The target is RNA polymerase subunit sigma-70 from Microbacteriaceae.

Target sequence: MDESPSDAALWLEAVSGTESSFGVVYDRYRRHIFRKAYARVRNVHDAEDVVAMVFLEAWRKRSEVRFVDGSLRPWLLVVTVNVTLNRERTDRRYRRLLSKLPAGEHVPDASTAVHDMIEHQESAADIQVAMAKLSAAEQRIVELCLVEELPLAAAAAALDIPVGTVKSRLHRARKRLRVELGTTLTAREVPS

Starting nanobody, numbered sequentially along the chain: QVQLQESGGGLVQAGGSLRLSCAASGSIFSSMVMDWDRQAPGKQRELVATIYSGGITFYADSVKGRFTISRDNAKNTVYLQMNSLKPEDTAVYYCNAWRFDPSLRLLDYWGQGTQVTVSS

Predicted complex (target, then binder):
């Protein structure tokens, strides 16, 4: 921490006119946001566009920032989810600016060690279909609490809603995911 | 890789209590969401209780107030305390550990199940 300024300090400097501080924030988060975007679009160019849109949208909403324990991460994840859910509208908003961006950042960290515990995991395709059937409010909760594993309090702060609302939405979203993935989950054999 | 082993099942009279345990092997237990499911003969498997990695719990309506899920991350174990048991609770009880990874893939693991029989 002492050797790296906090997200809050960097953000306040950037909003006050210090452009290099925004660049530091961008560098901190662009790789993670790219991975999230790529997981959904499976296209490097499209994922780079999503990253750019996320930061353009974060800048547009910069006065609405919500830090959680000095971190921008929870709020930036909310912006990311909202851009993803409203991708067509967000793309129209930024189309001119996106066409002027340099094309050179398309594979920021492409060498990926696929080491994870996925040997017996069913294909992820059905998960994306099931996610799309949730309401926007439920999709935000799944992304923040289940995919990003934010504590409920952090998700509540980032979304500016009561913790009880996060809990009830998580419950409904889990029930719907269970229904949509139930055959997949229950069709997997018990290990033996 | 995670392996799950349930224990604590058995025969009990209606109104009685049992405590199920699910021991996990593997280093990622504390990040998993833990479920107890049950399946009665001729019925579909149903979710009984959930405990999220942060400790938040959920219960099916049929067991709310009677069952309590808890976890001990130091022992890689999740528990289901079952009180005021009814014959309708008779089932094989399964432990399930799951989470999404950052690429939106479902990682899930199931135990082999433990029989609970509630006699009237």
């Amino acid at each position: 921490m002492d050797e790296s300024p906090s997200d809050a300090a960097l953000w306040l400097e950037a909003v006050s006119g210090t452009e290099s501080s925004f660049g530091v924030v961008y560098d901190r988060y662009r790789r993670h946001i790219f991975r999230k975007a790529y997981a959904r679009v499976r296209n490097v160019h499209d994922a780079e566009d999503v990253v750019a849109m996320v930061f353009l949208e974060a800048w547009r909403k910069r006065s609405e920032v919500r830090f959680v324990d000095g971190s921008l991460r929870p709020w930036l994840l909310v912006v990311t989810v909202n851009v993803t859910l409203n991708r067509e509208r967000t793309d129209r908003r930024y189309r001119r600016l996106l066409s002027k961006l340099p094309a050179g950042e398309h594979v920021p960290d492409a060498s990926t060690a696929v080491h994870d515990m996925i040997e017996h995991q069913e294909s992820a395709a059905d998960i994306q279909v099931a996610m799309a059937k949730l309401s926007a409010a439920e999709q935000r909760i799944v992304e923040l609490c289940l995919v990003e594993e934010l504590p409920l309090a952090a998700a509540a702060a980032a979304l500016d809603i009561p913790v009880g609302t996060v809990k009830s939405r998580l419950h409904r979203a889990r029930k719907r995911l269970r229904v949509e993935l139930g055959t997949t989950l229950t069709a997997r054999e018990v290990p033996s | 890789q995670v392996q799950l082993q349930e224990s604590g099942g058995g025969l009990v009279q209606a109104g009685g209590s049992l405590r199920l345990s699910c021991a996990a092997s593997g280093s990622i237990f504390s990040s998993m969401v833990m479920d107890w499911d049950r399946q009665a003969p001729g019925k579909q498997r149903e979710l009984v209780a959930t405990i999220y990695s942060g400790g938040i719990t959920f219960y099916a309506d049929s067991v709310k107030g009677r069952f309590t899920i808890s976890r001990d991350n130091a022992k890689n174990t999740v528990y289901l305390q079952m009180n005021s048991l009814k014959p309708e609770d008779t089932a094989v009880y399964y432990c399930n550990a799951w989470r999404f990874d950052p690429s939106l893939r479902l990682l899930d693991y199931w135990g082999q199940g433990t029989q609970v029989t509630v006699s009237s």

All structures and binding outcomes here are computational estimates, and none has been measured.

## Mutant 1: Y52H/R99S

Y52H/R99S probably binds far more loosely than the starting design, our first template. In that template, Tyr52 in CDR2 packs against the target's Leu146 and Leu170, and Arg99 in CDR3 forms a salt bridge with its Glu149. The mutant has no reliable modelled pose, and we cannot separate the two substitutions.

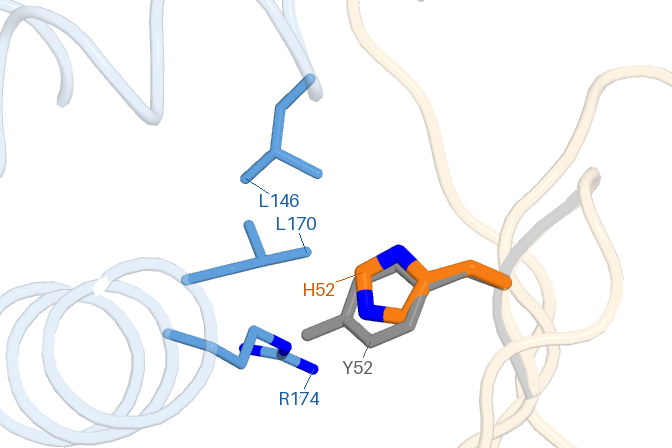
Y52H overlaid on the template's pose near Leu146, Leu170 and Arg174, with the old side chain gray, the new one orange and target residues blue. Only one of the repeated predictions is pictured each time, with dashes for its possible hydrogen bonds; some don't hold up in repeat predictions, and the text doesn't count them.

## Mutant 2: Y52I/T57D

For Y52I/T57D, the predicted consequence is a loss of binding. No dependable pose emerges. Isoleucine is hydrophobic but may lack the tyrosine ring's reach toward the target's leucines. However, Thr57, which only grazes target Lys167, changes too, so the cause is uncertain.

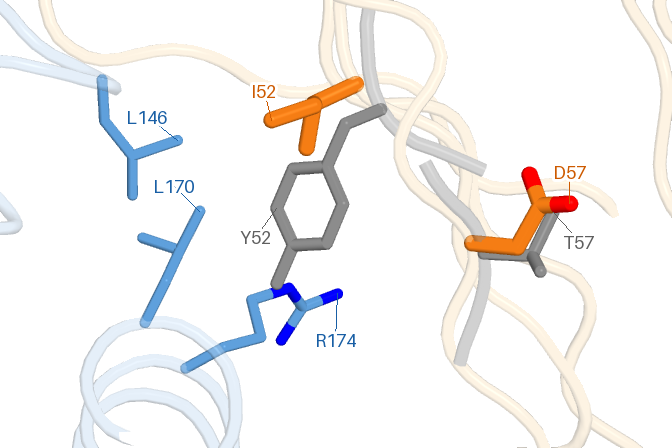
Y52I/T57D, with target Leu146, Leu170 and Arg174.

## Mutant 3: S103M/L107Y

Relative to the template, S103M/L107Y is predicted to make a better binder. In CDR3, Ser103 merely brushes the target's Ala39 and Arg42, whereas the longer, nonpolar Met103 packs against its Met117. Neither leucine nor tyrosine at 107 holds a steady contact. The pose shifts, and binder Pro102 gains packing on target His32 and a backbone hydrogen bond to Arg40. Methionine is a plausible contributor, though untested alone. Both substitutions enter the template.

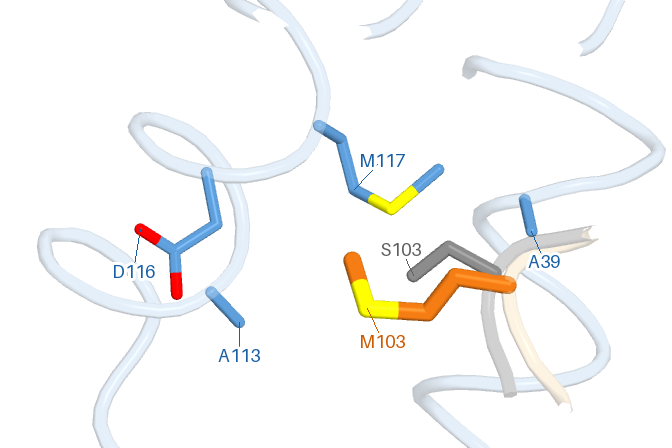
S103M, with target Ala39, Asp116 and Met117.

## Mutant 4: Y109E

The estimated affinity of Y109E is close to the template's. Tyr109 in CDR3 rests on target Val190, while glutamate finds no lasting partner, suggesting that this contact is dispensable. The template stays.

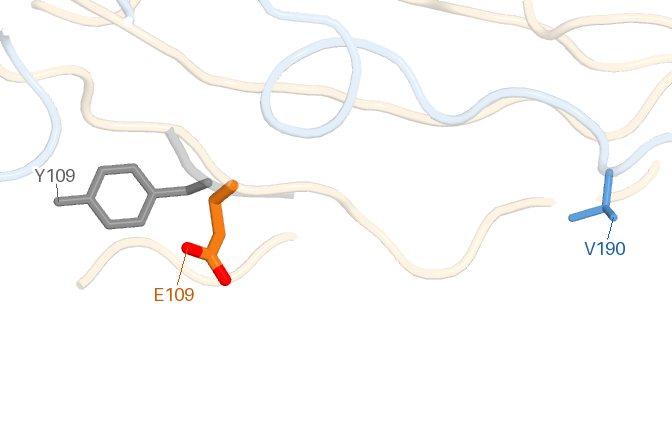
Y109E, with target Val190.

## Mutant 5: D101H

D101H probably binds much more weakly than the template. Asp101 in CDR3 hardly touches target Val147, yet histidine leaves no credible pose. The contacts do not explain this.

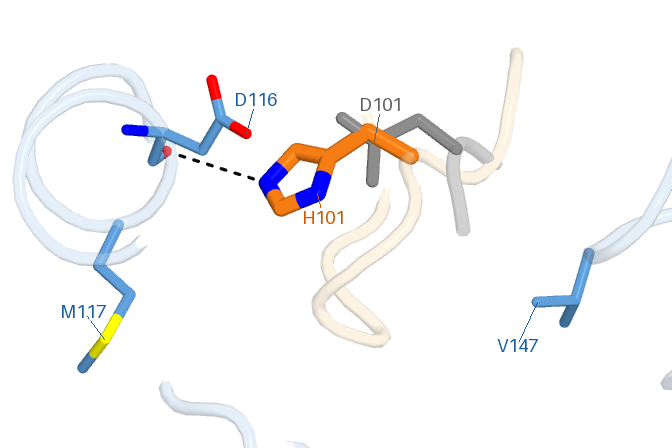
D101H, with target Asp116, Met117 and Val147.

## Mutant 6: F100W

F100W brings a large predicted loss of binding. Phe100 in CDR3 sits among the target's hydrophobic Ile127, Leu146, Val147 and Leu177. Tryptophan keeps these and adds Val142, but other contacts rearrange: binder Trp98 trades target Leu146 for Arg178, while binder Leu47 and Pro102 lose packing. The bigger ring may displace its neighbors, so touching more residues need not help.

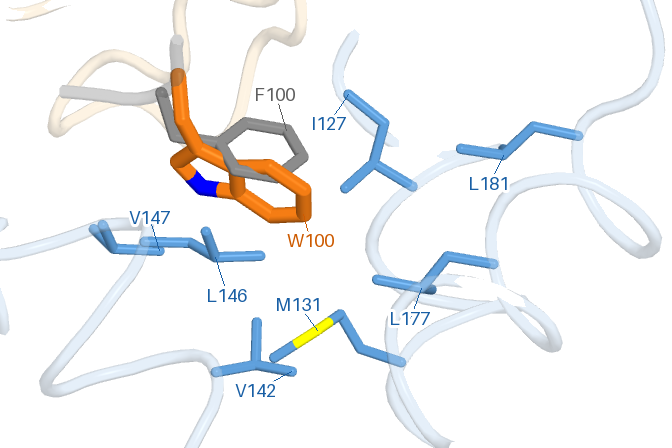
F100W, with target Ile127, Val142, Leu146, Val147 and Leu177.

## Mutant 7: T57S/D108E

T57S/D108E is expected to make a binder equivalent to the template. Serine at 57 skims target Lys167 just as threonine does. In CDR3, Asp108 packs on target Leu185, whereas glutamate only brushes Leu185 and Thr186. These conservative substitutions appear tolerated, but are not kept.

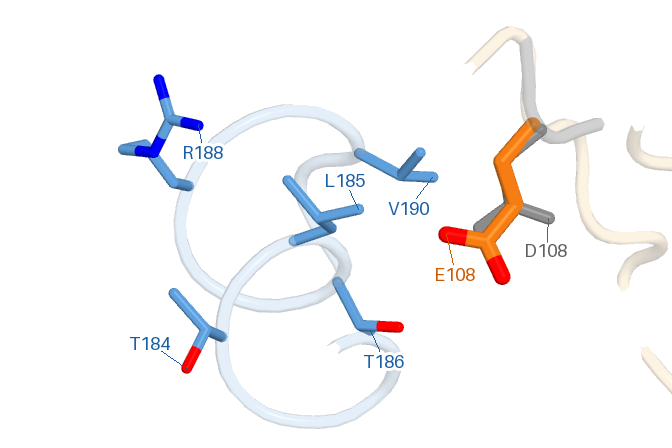
D108E, with target Leu185 and Thr186.

## Mutant 8: G54S/L104G

The affinity of G54S/L104G is estimated to be lower than the template's. Position 54 in CDR2 makes no steady contact in either form. Leu104 in CDR3 packs against the target's Arg40, Ala124 and Gln128, while glycine only grazes Ile127 and Val147. Binder Pro102 also loses its hold on target His32 and Arg40, despite gains at binder Asn96 and Phe100. Removing the leucine side chain is the likelier cause.

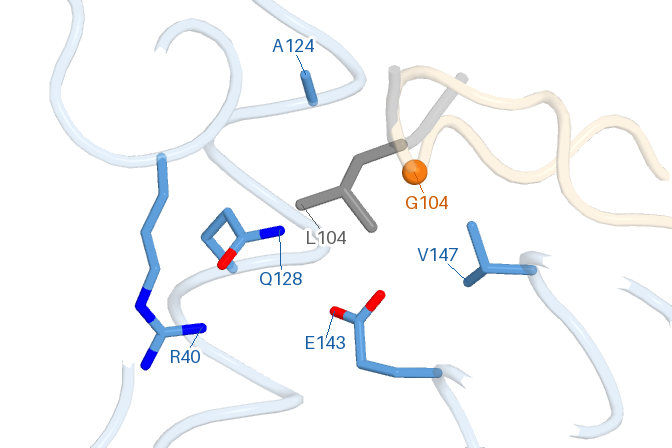
L104G, with target Arg40, Ala124, Gln128 and Val147.

## Mutant 9: D101V

D101V is probably far looser than the template. Like histidine, valine yields no trustworthy pose. Since Asp101 has so little contact with the target, it may instead support the shape of CDR3.

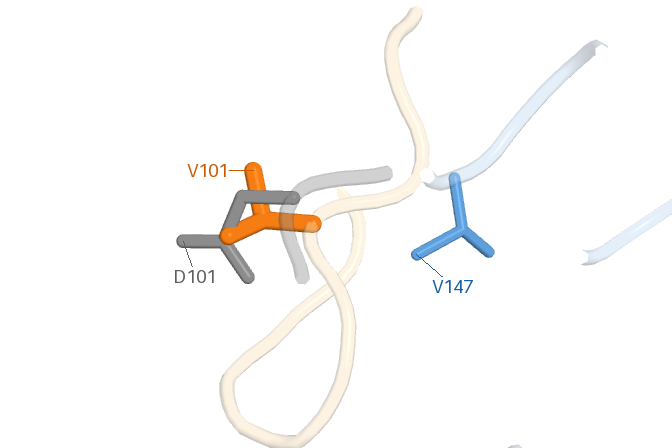
D101V overlaid on the template's pose, with target Val147.

## Mutant 10: R99L

For R99L, the predicted effect on binding is a large gain. Arg99, salt-bridged in the starting design, only skims target Glu149 in the current template, and leucine makes no steady contact at all. The pose shifts: binder Ser31 now hydrogen-bonds to Glu149, while Val33 and Thr50 pack on target Arg174 and His171, respectively. Binder Trp98 leaves target Leu146, and Pro102 leaves His32 and Arg40. The benefit seems indirect, perhaps from letting CDR1 and CDR2 settle against the target. R99L joins the template.

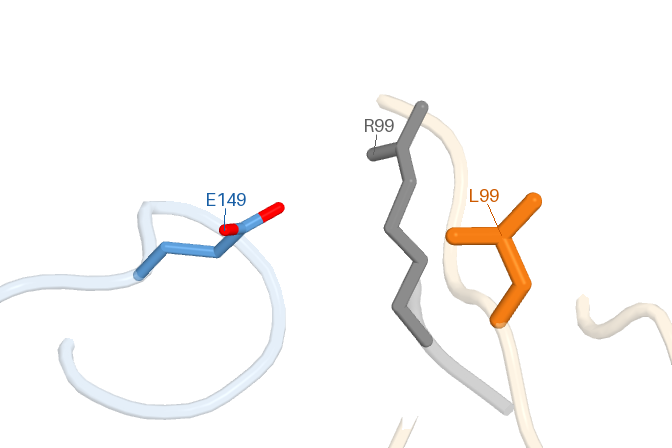
R99L, with target Glu149.

## Mutant 11: G54S/L104G

Against the new template, G54S/L104G is predicted to make a much poorer binder. Leu104 now packs on the target's Arg40, Ile127, Gln128 and Val147, and shares a backbone hydrogen bond with Ile127. Glycine retains only glancing contact, and Ser54 again finds no partner. The pose moves, and despite new contacts at Leu47 and Arg105, binder Met103 loses target Tyr38, Ala39 and Arg42. Leu104 may therefore brace its neighbor.

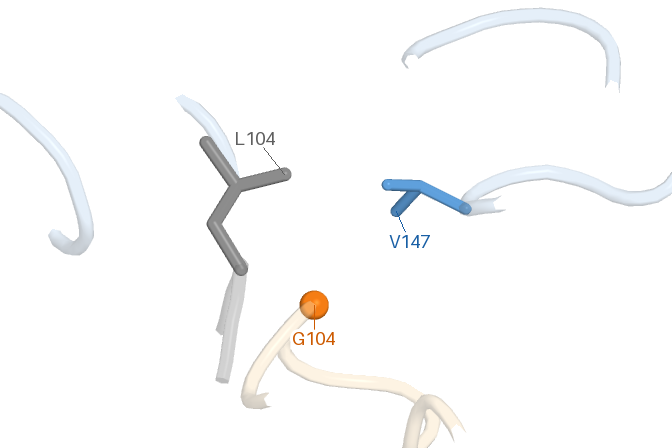
L104G, with the template laid onto the mutant's pose near target Val147.

## Mutant 12: L104P

The estimated affinity of L104P falls below the template's. Proline keeps only the packing on target Val147, and the backbone bond to Ile127 disappears. Its short ring and constrained backbone likely suit this site poorly. Binder Ser31 and Asn96 also lose hydrogen bonds, and Met103 leaves target Tyr38.

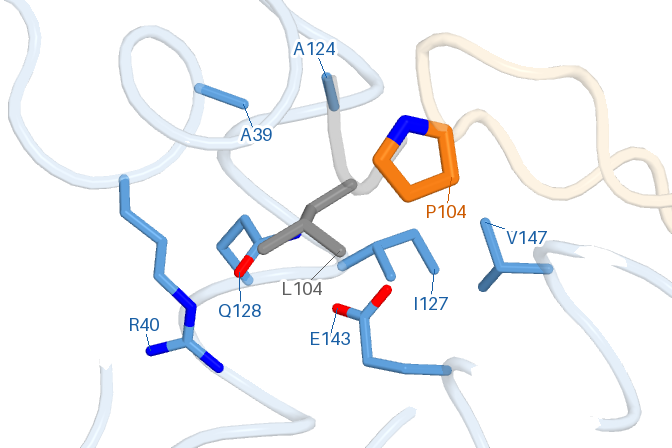
L104P, with target Arg40, Ile127, Gln128 and Val147.

## Mutant 13: D35K

D35K probably binds far less tightly than the template. Asp35 in CDR1 forms salt bridges with the target's Arg174 and Arg178. Lysine reverses that charge, and no convincing pose remains, consistent with lost attraction and added repulsion.

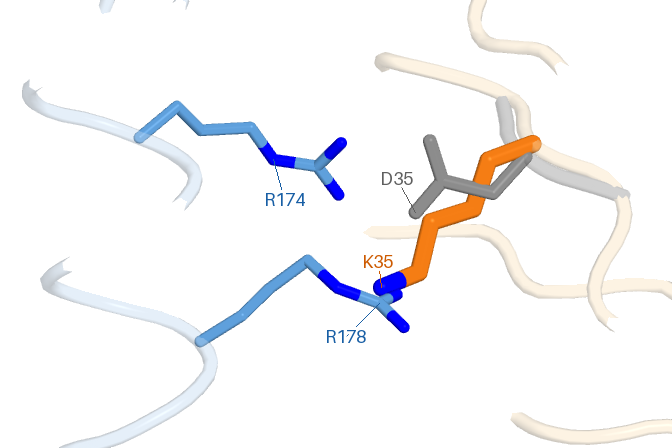
D35K overlaid on the template's pose, with target Arg174 and Arg178.

## Mutant 14: W98M/Y107E

W98M/Y107E carries a large predicted loss. In the template's CDR3, Trp98 lies across the target's Arg174, Leu177, Arg178 and Leu181, and Tyr107 now packs on its Ser123 and Ala124. The mutant cannot be placed reliably. Broad rings suit packing against both leucines and arginines, but either substitution could be responsible.

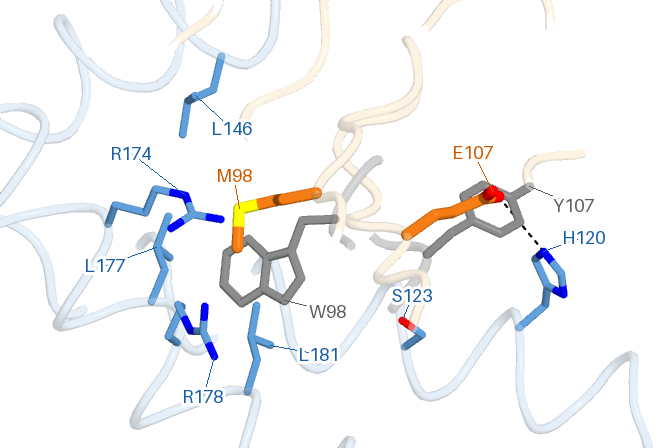
W98M/Y107E, with target Ser123, Arg174, Leu177, Arg178 and Leu181.

## Mutant 15: N96P/F100L

Relative to the template, N96P/F100L is expected to make a weaker binder. Proline at the base of CDR3 loses Asn96's hydrogen bond to target Arg178. Leu100 keeps target Ile127 and Val147 but misses Leu146. The pose shifts, restoring binder Pro102's contacts at the expense of some made by Ser31, Thr50 and Met103. Both substitutions may contribute.

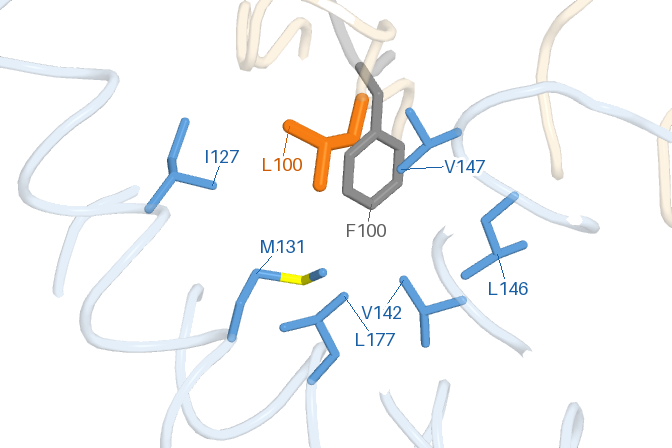
F100L, with target Ile127, Leu146 and Val147.

## Mutant 16: D101H/L104G

The affinity of D101H/L104G is estimated to be far below the template's. His101 loses even aspartate's faint contact with target Val147. Gly104 brushes several target residues, including Ile127 and Gln128, without leucine's packing or backbone bond. Binder Ser31, Thr50 and Met103 lose contacts too. This agrees with earlier mutants at both positions.

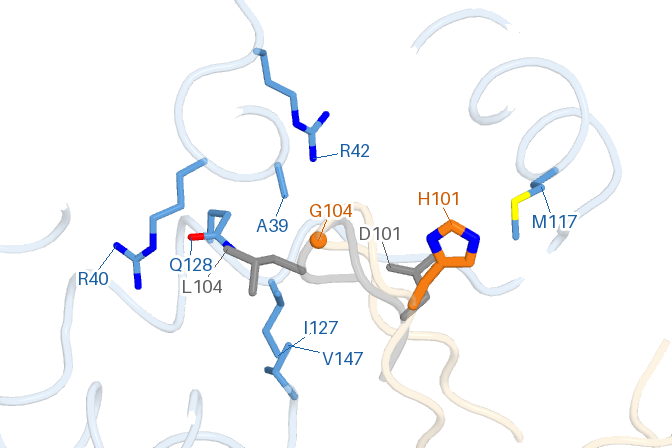
D101H/L104G, with target Arg40, Ile127, Gln128 and Val147.

## What the target wants

The best design is R99L/S103M/L107Y. It is predicted to bind far better than the starting nanobody, with moderate confidence in the modelled interface.

Final sequence: QVQLQESGGGLVQAGGSLRLSCAASGSIFSSMVMDWDRQAPGKQRELVATIYSGGITFYADSVKGRFTISRDNAKNTVYLQMNSLKPEDTAVYYCNAWLFDPMLRLYDYWGQGTQVTVSS

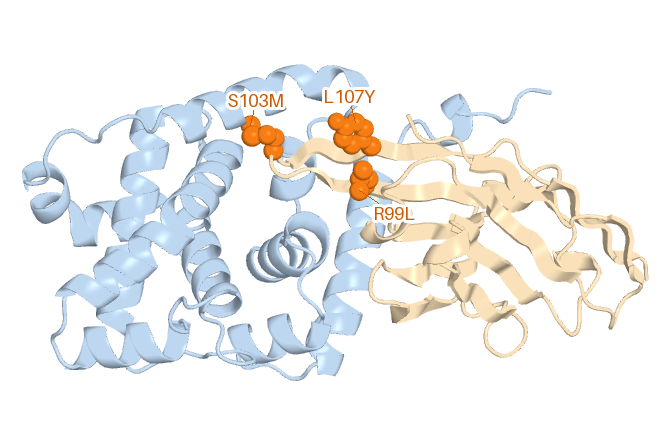
The final complex, with the target pale blue, the binder pale orange and the substituted side chains as orange spheres.

The predictions favor negative charge facing the target's arginines. Binder Asp35 pairs with Arg174 and Arg178, and framework Asp37, never varied, also pairs with Arg178. Binder Asn96 adds a hydrogen bond there, and Trp98 packs alongside. In CDR2, Tyr52 covers target Leu146 and Leu170 and hydrogen-bonds to His171, although its replacements were only tested in pairs.

In CDR3, the predictions favor hydrophobic side chains of the right size: phenylalanine at 100 against target Ile127, Leu146 and Val147, and leucine at 104 beside Ile127. Met103 and Tyr107, adopted together, extend the packing. Leucine is preferred to arginine at 99, and aspartate is worth keeping at 101, though neither makes substantial contact. Positions 57, 108 and 109 appear more forgiving.

The predictions argue against positive charge at 35, tryptophan at 100, histidine or valine at 101, and glycine or proline at 104.